# Fitting a helical minibinder to the strands and loops of a DUF3168 protein

Covering a greasy patch of protein is harder when the patch has polar edges. The site on this target, a DUF3168 domain-containing protein from Micrococcales, mixes exposed aromatic and aliphatic side chains with acidic residues and loop backbone. A binder has to shield the nonpolar groups from water without leaving the polar ones short of partners.

The target sequence, which may cover just one domain, was: MTTGVGMYPSIGAATAAVKTAVHAAVISALAADPDGVEVAFGFVWPPPHLWDIVAVTSTRTTPGDGTVSPNRRRQMTVYQDLSVLSFRVTDDEQVVHDRAYAILAAIDEHLREDPTLDGAVLWVLSDDVASDGATTEEDAGQGRVCEIAVTYAAQIIVTR

The starting 63-residue minibinder was: SIKDFKNFSEEEKKEVLREAFRENKGKSPDEIVRIAYQAMIAEGAQFTPLDFFKTFIKVLNEQ

Backbone model:
């Protein structure tokens, strides 16, 4: 139903297409990873044997910066959240830290090389990166996890 | 029923995973995490991988 780069007949169509395109881009970015990364659509189901996980999670769409065309085209921003996780039975937090950020770097490099996601969006940019990987004193033994919460902002046009 | 796992208190979440360790004594922590994760999926539990791993780490360190 798209008739041009990043163009959709409705907000719902754009929102759905961006999640699908980002998921496909993450798969492509990580296809050559030698240890494998589980890439999930939503929060559901990695196979247990892969504890390096990217989940393509929440999506939301907001109006763009007031751009309204006489032909009823509206530029809008789709925000796509990702969760990048690494878990190991280890006492070395740097192992999970370095693994998670290497995964993020591969995703970011792929998006830099294809900022339109094969024409699904006008452009996509990094919006926010936050991490909570610290182990508390209670958890001083084995087991480390690093989680990076990432948001990408994609620009699209709704034609209605 | 563990279907409501996401709504459990921290102590209730830990108790679910303590049971996994009790039922699987003698197995490695790597094996136990796989068994527990699969069992929760099979029961249709609502949880995130992060919440599960954080809870698992806490229980592992009680062992």
């Amino acid at each position: 139903m798209t008739t041009g780069v990043g163009m959709y007949p409705s907000i719902g169509a754009a929102t759905a297409a961006v999640k699908t395109a980002v998921h496909a881009a993450v798969i492509s970015a990580l296809a050559a990873d030698p240890d494998g990364v589980e890439v999930a659509f939503g929060f559901v189901w990695p196979p247990p044997h892969l504890w390096d996980i990217v989940a393509v999670t929440s999506t939301r769409t907001t109006p763009g910066d007031g751009t309204v065309s006489p032909n009823r085209r509206r530029q809008m921003t789709v925000y796509q959240d990702l969760s990048v996780l690494s878990f190991r039975v280890t006492d070395d937090e740097q192992v999970v830290h370095d693994r998670a950020y290497a995964i993020l770097a591969a995703i970011d490099e792929h998006l830099r090389e294809d900022p339109t996601l094969d024409g699904a969006v006008l452009w996509v940019l990094s919006d926010d990166v936050a991490s909570d990987g610290a182990t508390t004193e209670e958890d001083a033994g084995q087991g480390r996890v690093c989680e990076i919460a990432v948001t990408y902002a994609a620009q699209i046009i709704v034609t209605r | 029923s563990i279907k409501d796992f996401k709504n459990f208190s921290e102590e209730e979440k830990k108790e679910v995973l303590r049971e996994a360790f009790r039922e699987n004594k003698g197995k490695s922590p790597d094996e136990i995490v796989r068994i527990a994760y699969q069992a929760m999926i099979a029961e249709g539990a609502q949880f995130t991988p992060l919440d599960f791993f954080k809870t698992f780490i806490k229980v592992l360190n009680e062992q």

Every structure and verdict here reflects how a structure prediction model saw the interface, and none was measured in a lab.

The starting design met the target with two helices. Helix 2 lay against the target's Pro48, His49, Trp51, Phe87 and Val89. Helix 3 crossed the strands bearing Leu85, Phe87 and Val145 and reached the loop around Gln142. A script chose the mutations, and each mutant was compared with the parent, meaning the best design up to that point.

## Helix 3 and the Gln142 loop

The first mutant combined R34K and N61S, and it was inferior by the score. In the parent, the binder's Arg34 rested on the target's His49, while Asn61 hydrogen-bonded to the backbone of the target's Asp139 and Gln142. The mutant could not be placed with confidence. Serine may be too short to reach that backbone, but either mutation could have been responsible.

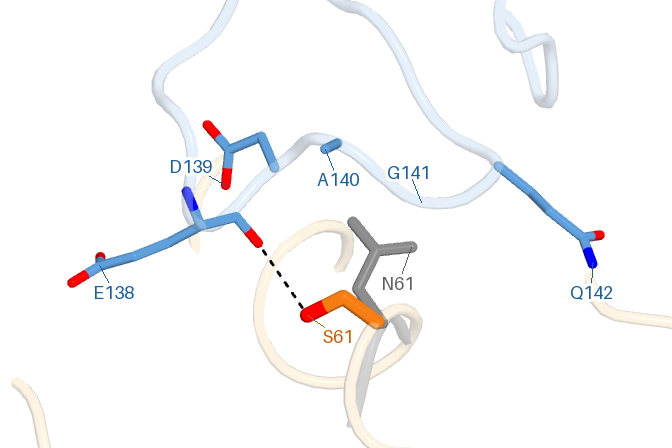
N61S beside the target's Asp139, Gly141 and Gln142, with the old side chain in gray, the new one in orange and target residues in blue. Dashes in these pictures mark polar contacts in a single prediction; the discussion ignores those that don't recur across predictions.

I57V also proved inferior to the parent. The binder's Ile57 had nestled among the target's Phe87, Gly143, Arg144 and Val145. Valine is branched in the same way and only one carbon smaller, yet the prediction no longer settled on an arrangement, suggesting that this spot needs a close fit.

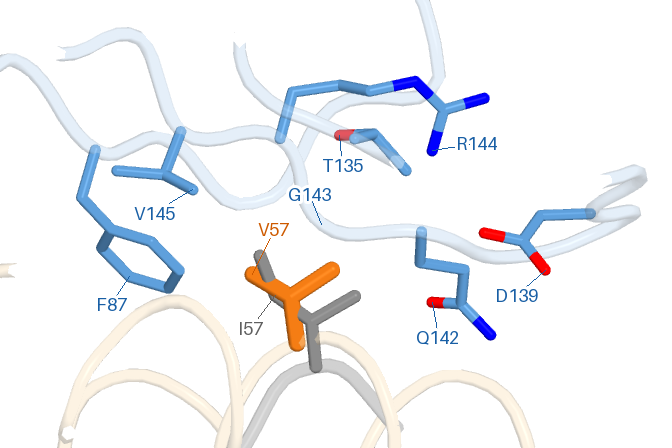
I57V among the target's Phe87, Gly143, Arg144 and Val145.

By the score, L60H was inferior too. Leu60 had leaned against the target's Gln142, and with histidine there the docking became uncertain. A flat, polar ring may be a poor substitute for leucine's branched shape.

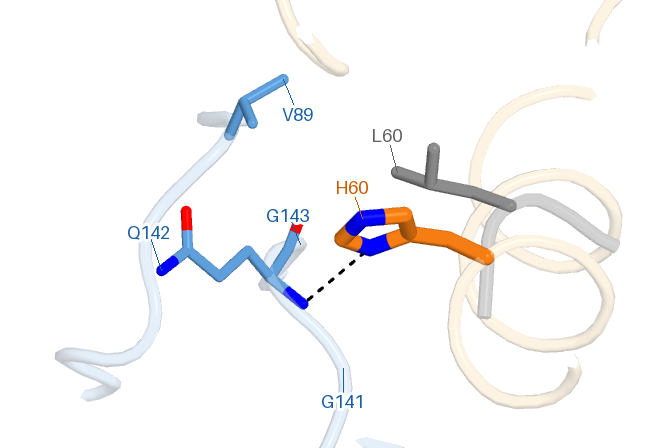
L60H near the target's Val89, Gln142 and Gly143.

F56P gave an inferior mutant. The binder's Phe56 had met the target's Phe87, one aromatic ring against another. Proline removes that ring and lacks the backbone NH that a helix uses for hydrogen bonding. Either change could explain why no reliable complex emerged.

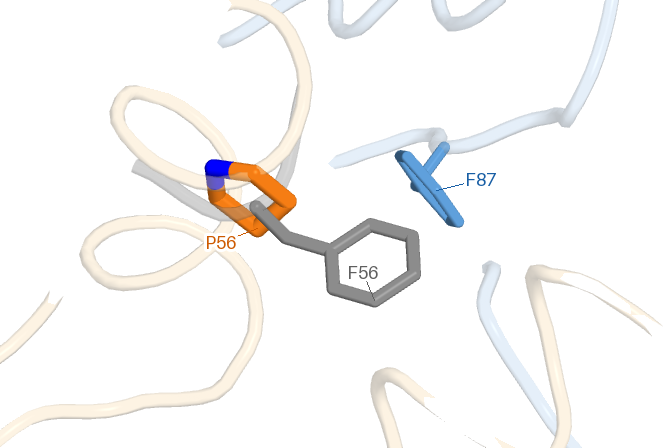
F56P beside the target's Phe87, with the mutant laid onto the parent's pose.

The score ranked N61Q as inferior to the parent. Glutamine keeps asparagine's amide but carries it one carbon farther out, and the binder's position became unclear. The hydrogen bonds to the target's Asp139 and Gln142 backbone probably depended on reach as well as on the chemical group.

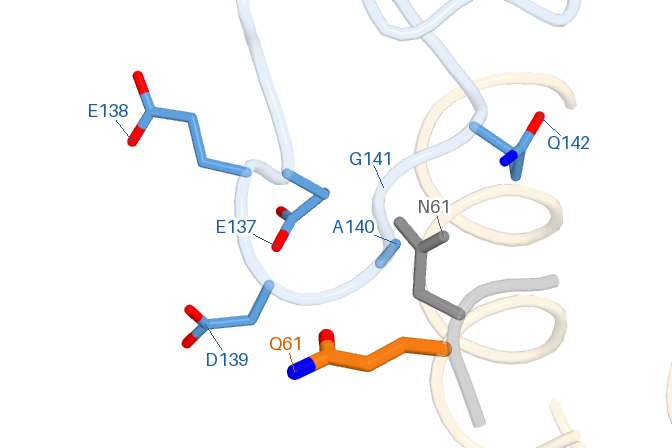
N61Q beside the target loop from Glu137 to Gln142.

N61D was likewise inferior, and its placement was unreliable. Aspartate is almost the same shape as asparagine, but it cannot normally donate a hydrogen bond, and it brings negative charge toward the target's Glu138 and Asp139. Together with the glutamine result, this suggested that the loop suits a short, neutral amide.

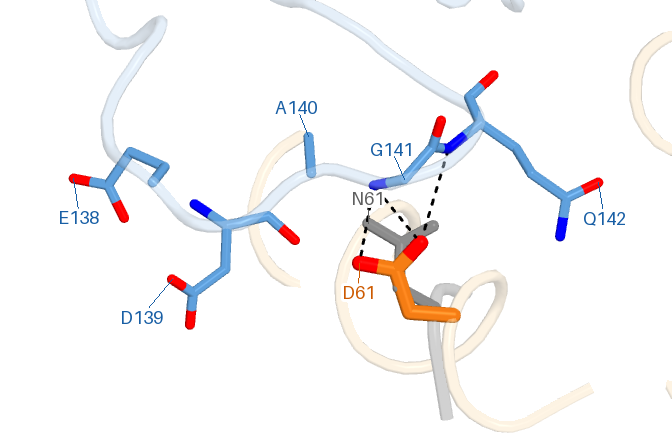
N61D near the target's Glu138, Asp139 and Gln142.

## The flanking loops and Phe87

Pairing R34K with N61V produced a mutant far inferior by the score, with no dependable fit. Valine's side chain can make none of Asn61's hydrogen bonds to the target loop. The earlier mutant with R34K and N61S had fallen less, so the further drop may reflect the loss of all side-chain polarity at position 61. Lysine's own share remained unknown.

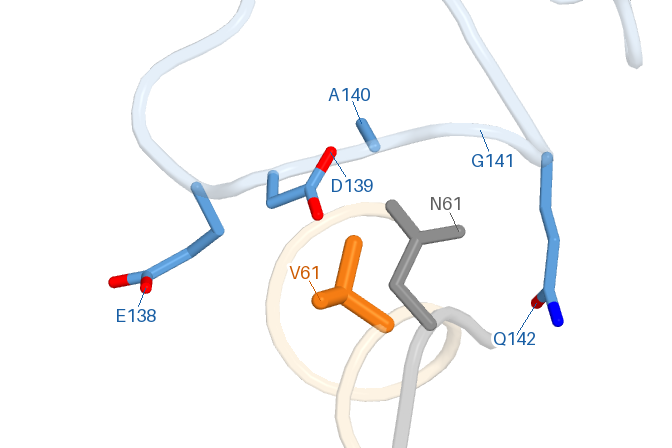
N61V against the target's Asp139, Gly141 and Gln142.

Q38M was superior by the score and became the new parent. On helix 2, Gln38 had only grazed the target's Pro48, whereas Met38 settled against the target's Trp45 and Pro47. Methionine is about as long as glutamine but trades the amide for a flexible, nonpolar thioether, which plausibly suited the faces of those rings. Later mutants all kept it.

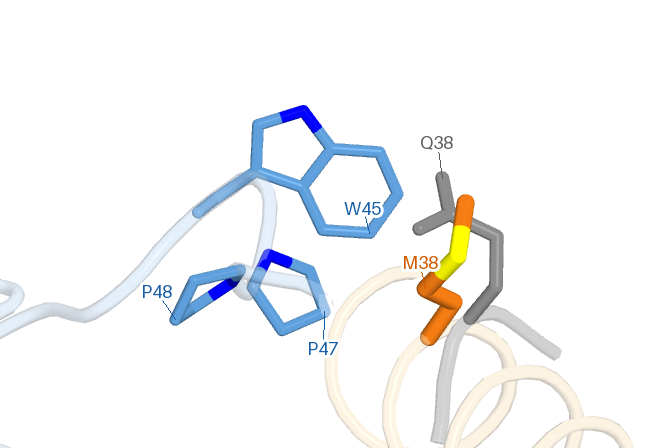
Q38M beside the target's Trp45, Pro47 and Pro48.

Against this parent, F56L came out inferior. Leu56 still touched the target's Phe87, but the surrounding contacts shifted. The binder's Tyr37 gained the target's Pro47, and the binder's Pro49 and Phe53 reached the target's Ile53. Meanwhile, the binder's Val33 lost Phe87, and its Lys54 lost a salt bridge to the target's Asp132. As with proline, the phenyl ring was gone, and it may have helped set how both helices sat.

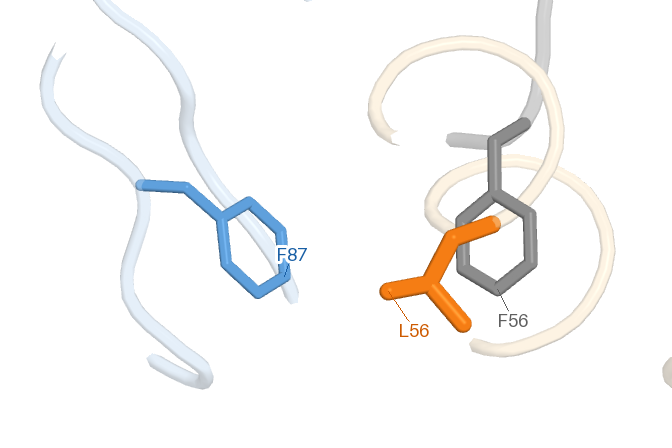
F56L next to the target's Phe87.

## The strand face and its rim

The mutant carrying F53S and N61K was far inferior to the parent. The binder's Phe53 had spanned the target's Trp51, Leu85, Phe87 and Val145, a nonpolar surface that serine is too small to cover. Lysine, in turn, replaced the short amide bonded to the backbone of the target's Gln142. The complex became uncertain, and the damage could not be divided between the mutations.

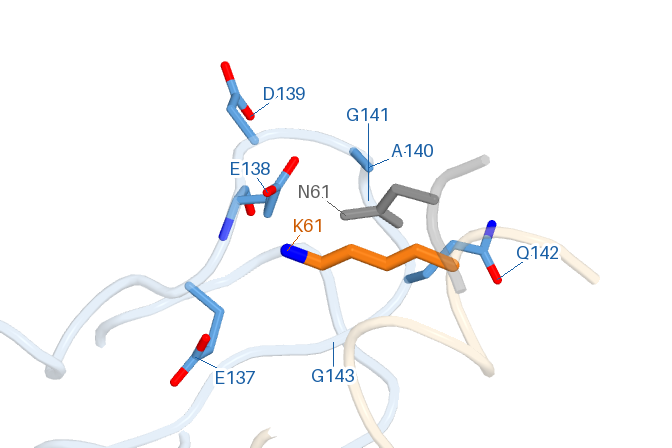
N61K alongside the target loop from Glu137 to Gly143.

With I57T, the score marked the mutant as far inferior. Threonine is shorter than isoleucine and brings a hydroxyl to a position that had lain against the target's Phe87 and Val145. No convincing docking remained. Valine had already hinted that size mattered here, and polarity may have added a cost, although the two mutants had different parents.

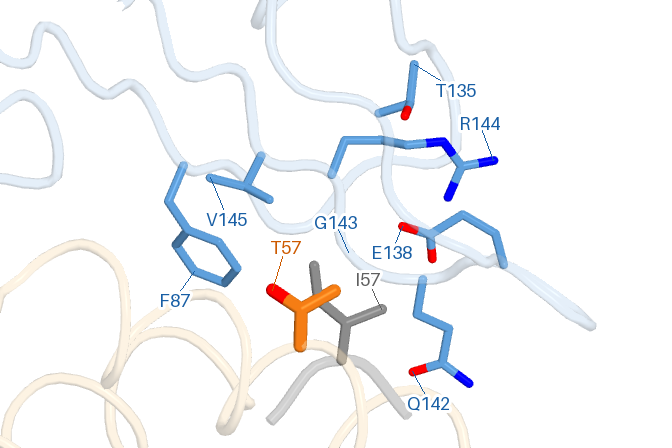
I57T amid the target's Phe87, Gly143, Arg144 and Val145.

R34Q together with I57W was also far inferior. In this parent, Arg34 hydrogen-bonded to the backbone of the target's Pro48, which the shorter glutamine might not reach. Tryptophan is much bulkier than the isoleucine that had fitted between the target's Phe87 and Gly143. Crowding could explain the unresolved placement, but tryptophan was never tested alone.

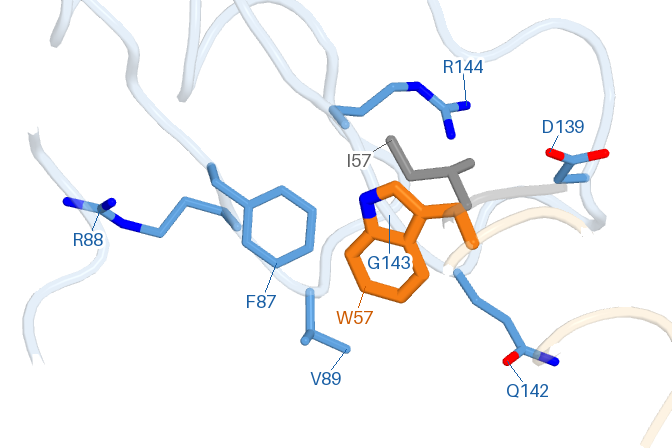
I57W near the target's Phe87, Val89, Gln142 and Gly143.

L60F ranked far inferior by the score and left the binder's orientation in doubt. Leu60's contact with the target's Gln142 looked modest and does not explain so large a drop. Since both histidine and phenylalanine fared poorly, a rigid ring may fit badly here whatever its polarity.

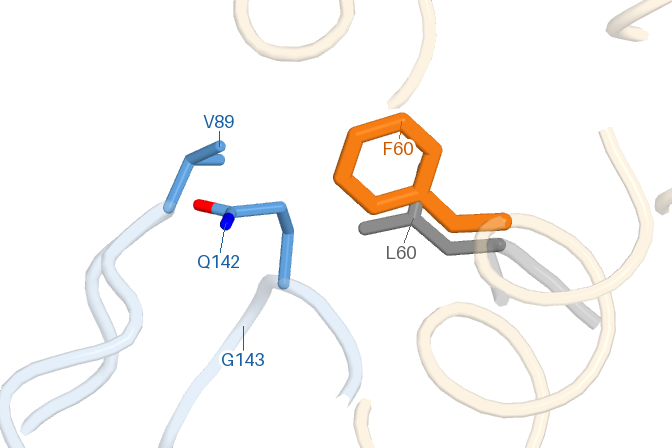
L60F beside the target's Val89, Gln142 and Gly143.

A mutant with R34Q and L50M finished far inferior to the parent. The binder's Leu50 had rested on the target's Val145, between the acidic Asp132 and Glu147. Methionine stays nonpolar but is unbranched and more flexible, while glutamine again put Arg34's backbone hydrogen bond at risk. The prediction gave no trustworthy complex from which to separate their effects.

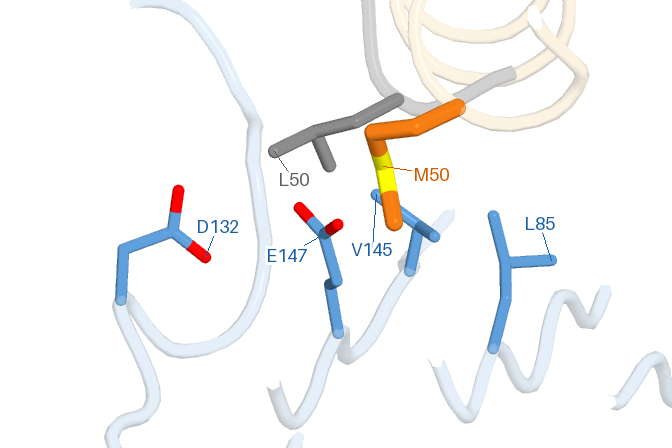
L50M among the target's Leu85, Asp132, Val145 and Glu147.

Combining R34M with L60F was far inferior as well, again without a clear placement. Methionine cannot donate the hydrogen bond that Arg34 made to the target's Pro48. However, L60F had caused a large drop by itself, so this mutant said little about position 34 beyond showing that methionine did not rescue it.

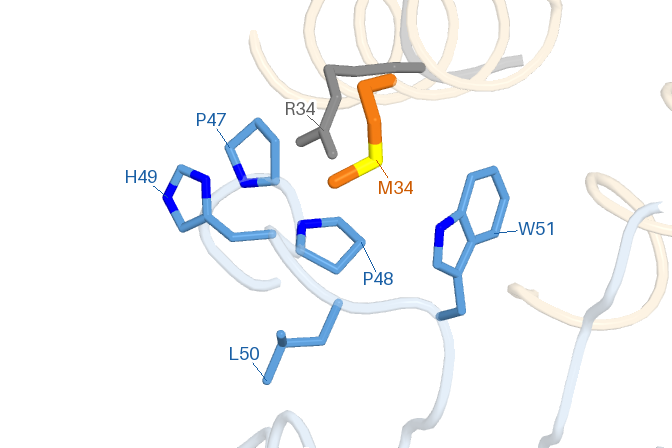
R34M by the target's Pro47, Pro48, His49 and Trp51.

## Around Trp51

V33L and F53L together made a mutant that was far inferior by the score. The binder's Val33 and Phe53 had both touched the target's Trp51 and Phe87. Enlarging one and shrinking the other kept the region nonpolar, yet the fit became uncertain. Shape probably mattered here as well as greasiness, though neither mutation was isolated.

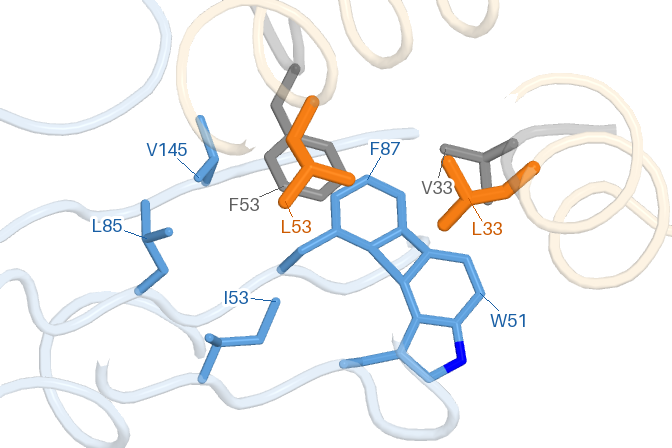
F53L and V33L facing the target's Trp51, Ile53, Leu85, Phe87 and Val145.

Y37W and I41M together made a mutant that was far superior, and it took over as the parent. Tyr37 had lain against the target's Trp51. Trp37 kept that contact, extended to Val44 and Pro47, and hydrogen-bonded to the Val44 backbone. Met41 kept Ile41's contact with the target's Trp45 and added Phe43.

An indole offers both a broad face and an NH donor, a good match for a nonpolar loop with exposed backbone, and methionine reaches farther than isoleucine. Both mutations made new contacts, so neither could be given the credit alone.

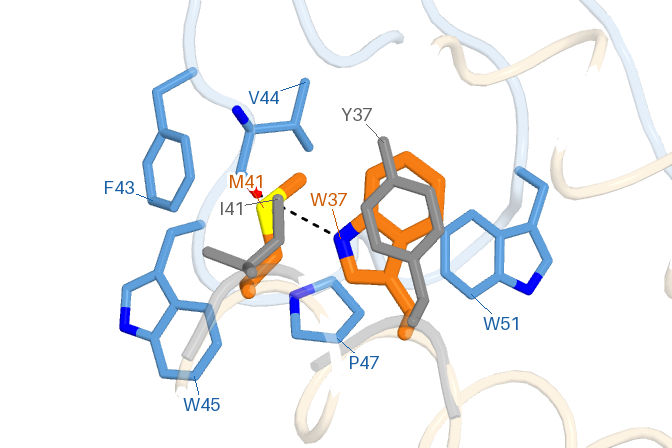
Y37W and I41M along the target's Phe43, Val44, Trp45, Pro47 and Trp51.

By the score, D30S was far inferior to that parent. The binder's Asp30 had sat against the target's Val89, whereas Ser30 only brushed Val89 and Trp51. Farther along helix 2, Met41 lost its contact with the target's Phe43. The smaller side chain may have let the helix shift, though these contacts only partly account for so large a drop.

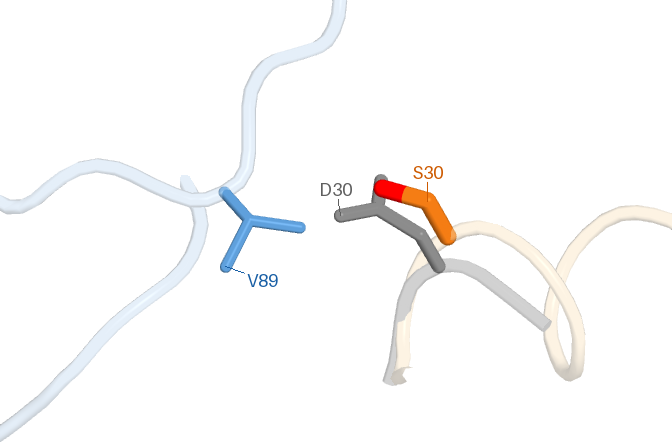
D30S next to the target's Val89.

## What this target wants

The best design carried Y37W, Q38M and I41M, all on helix 2. It was far superior to the start by the score, and its interface was predicted with confidence.

Its sequence was: SIKDFKNFSEEEKKEVLREAFRENKGKSPDEIVRIAWMAMMAEGAQFTPLDFFKTFIKVLNEQ

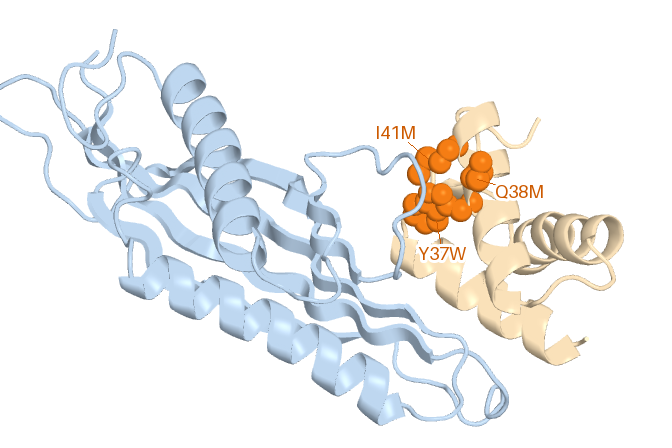
The whole final complex, with the target in pale blue, the binder in pale orange and the side chains changed from the start as orange spheres.

The predictions favored broad nonpolar coverage of the target loop from Phe43 to Pro47. Methionine at binder position 38 helped on its own, lying on Trp45 and Pro47. Tryptophan at 37 and methionine at 41 helped as a pair, extending the coverage and adding a backbone hydrogen bond.

Over the target's Trp51, Phe87 and Val145, the predictions favored the shapes already present: isoleucine at binder position 57 and a phenyl ring at 56. The binder's Val33, Leu50 and Phe53 also carried this surface, although they were changed only in double mutants.

At the edges, the favored binder residues were leucine at 60 against the target's Gln142, a short, neutral asparagine at 61 bonded to that loop's backbone, and aspartate at 30 against Val89. Arg34 ended up hydrogen-bonded to the backbone of the target's Pro48 and His49, which argued for keeping it, though its value was never tested alone.

The changes to avoid, as far as these predictions went, were a smaller or polar side chain at 57, proline or leucine at 56, a ring at 60, a longer or charged side chain at 61, and serine at 30. Even conservative swaps were costly where the binder already fitted closely, and the predicted gains came from reaching nearby nonpolar surface that it had left uncovered.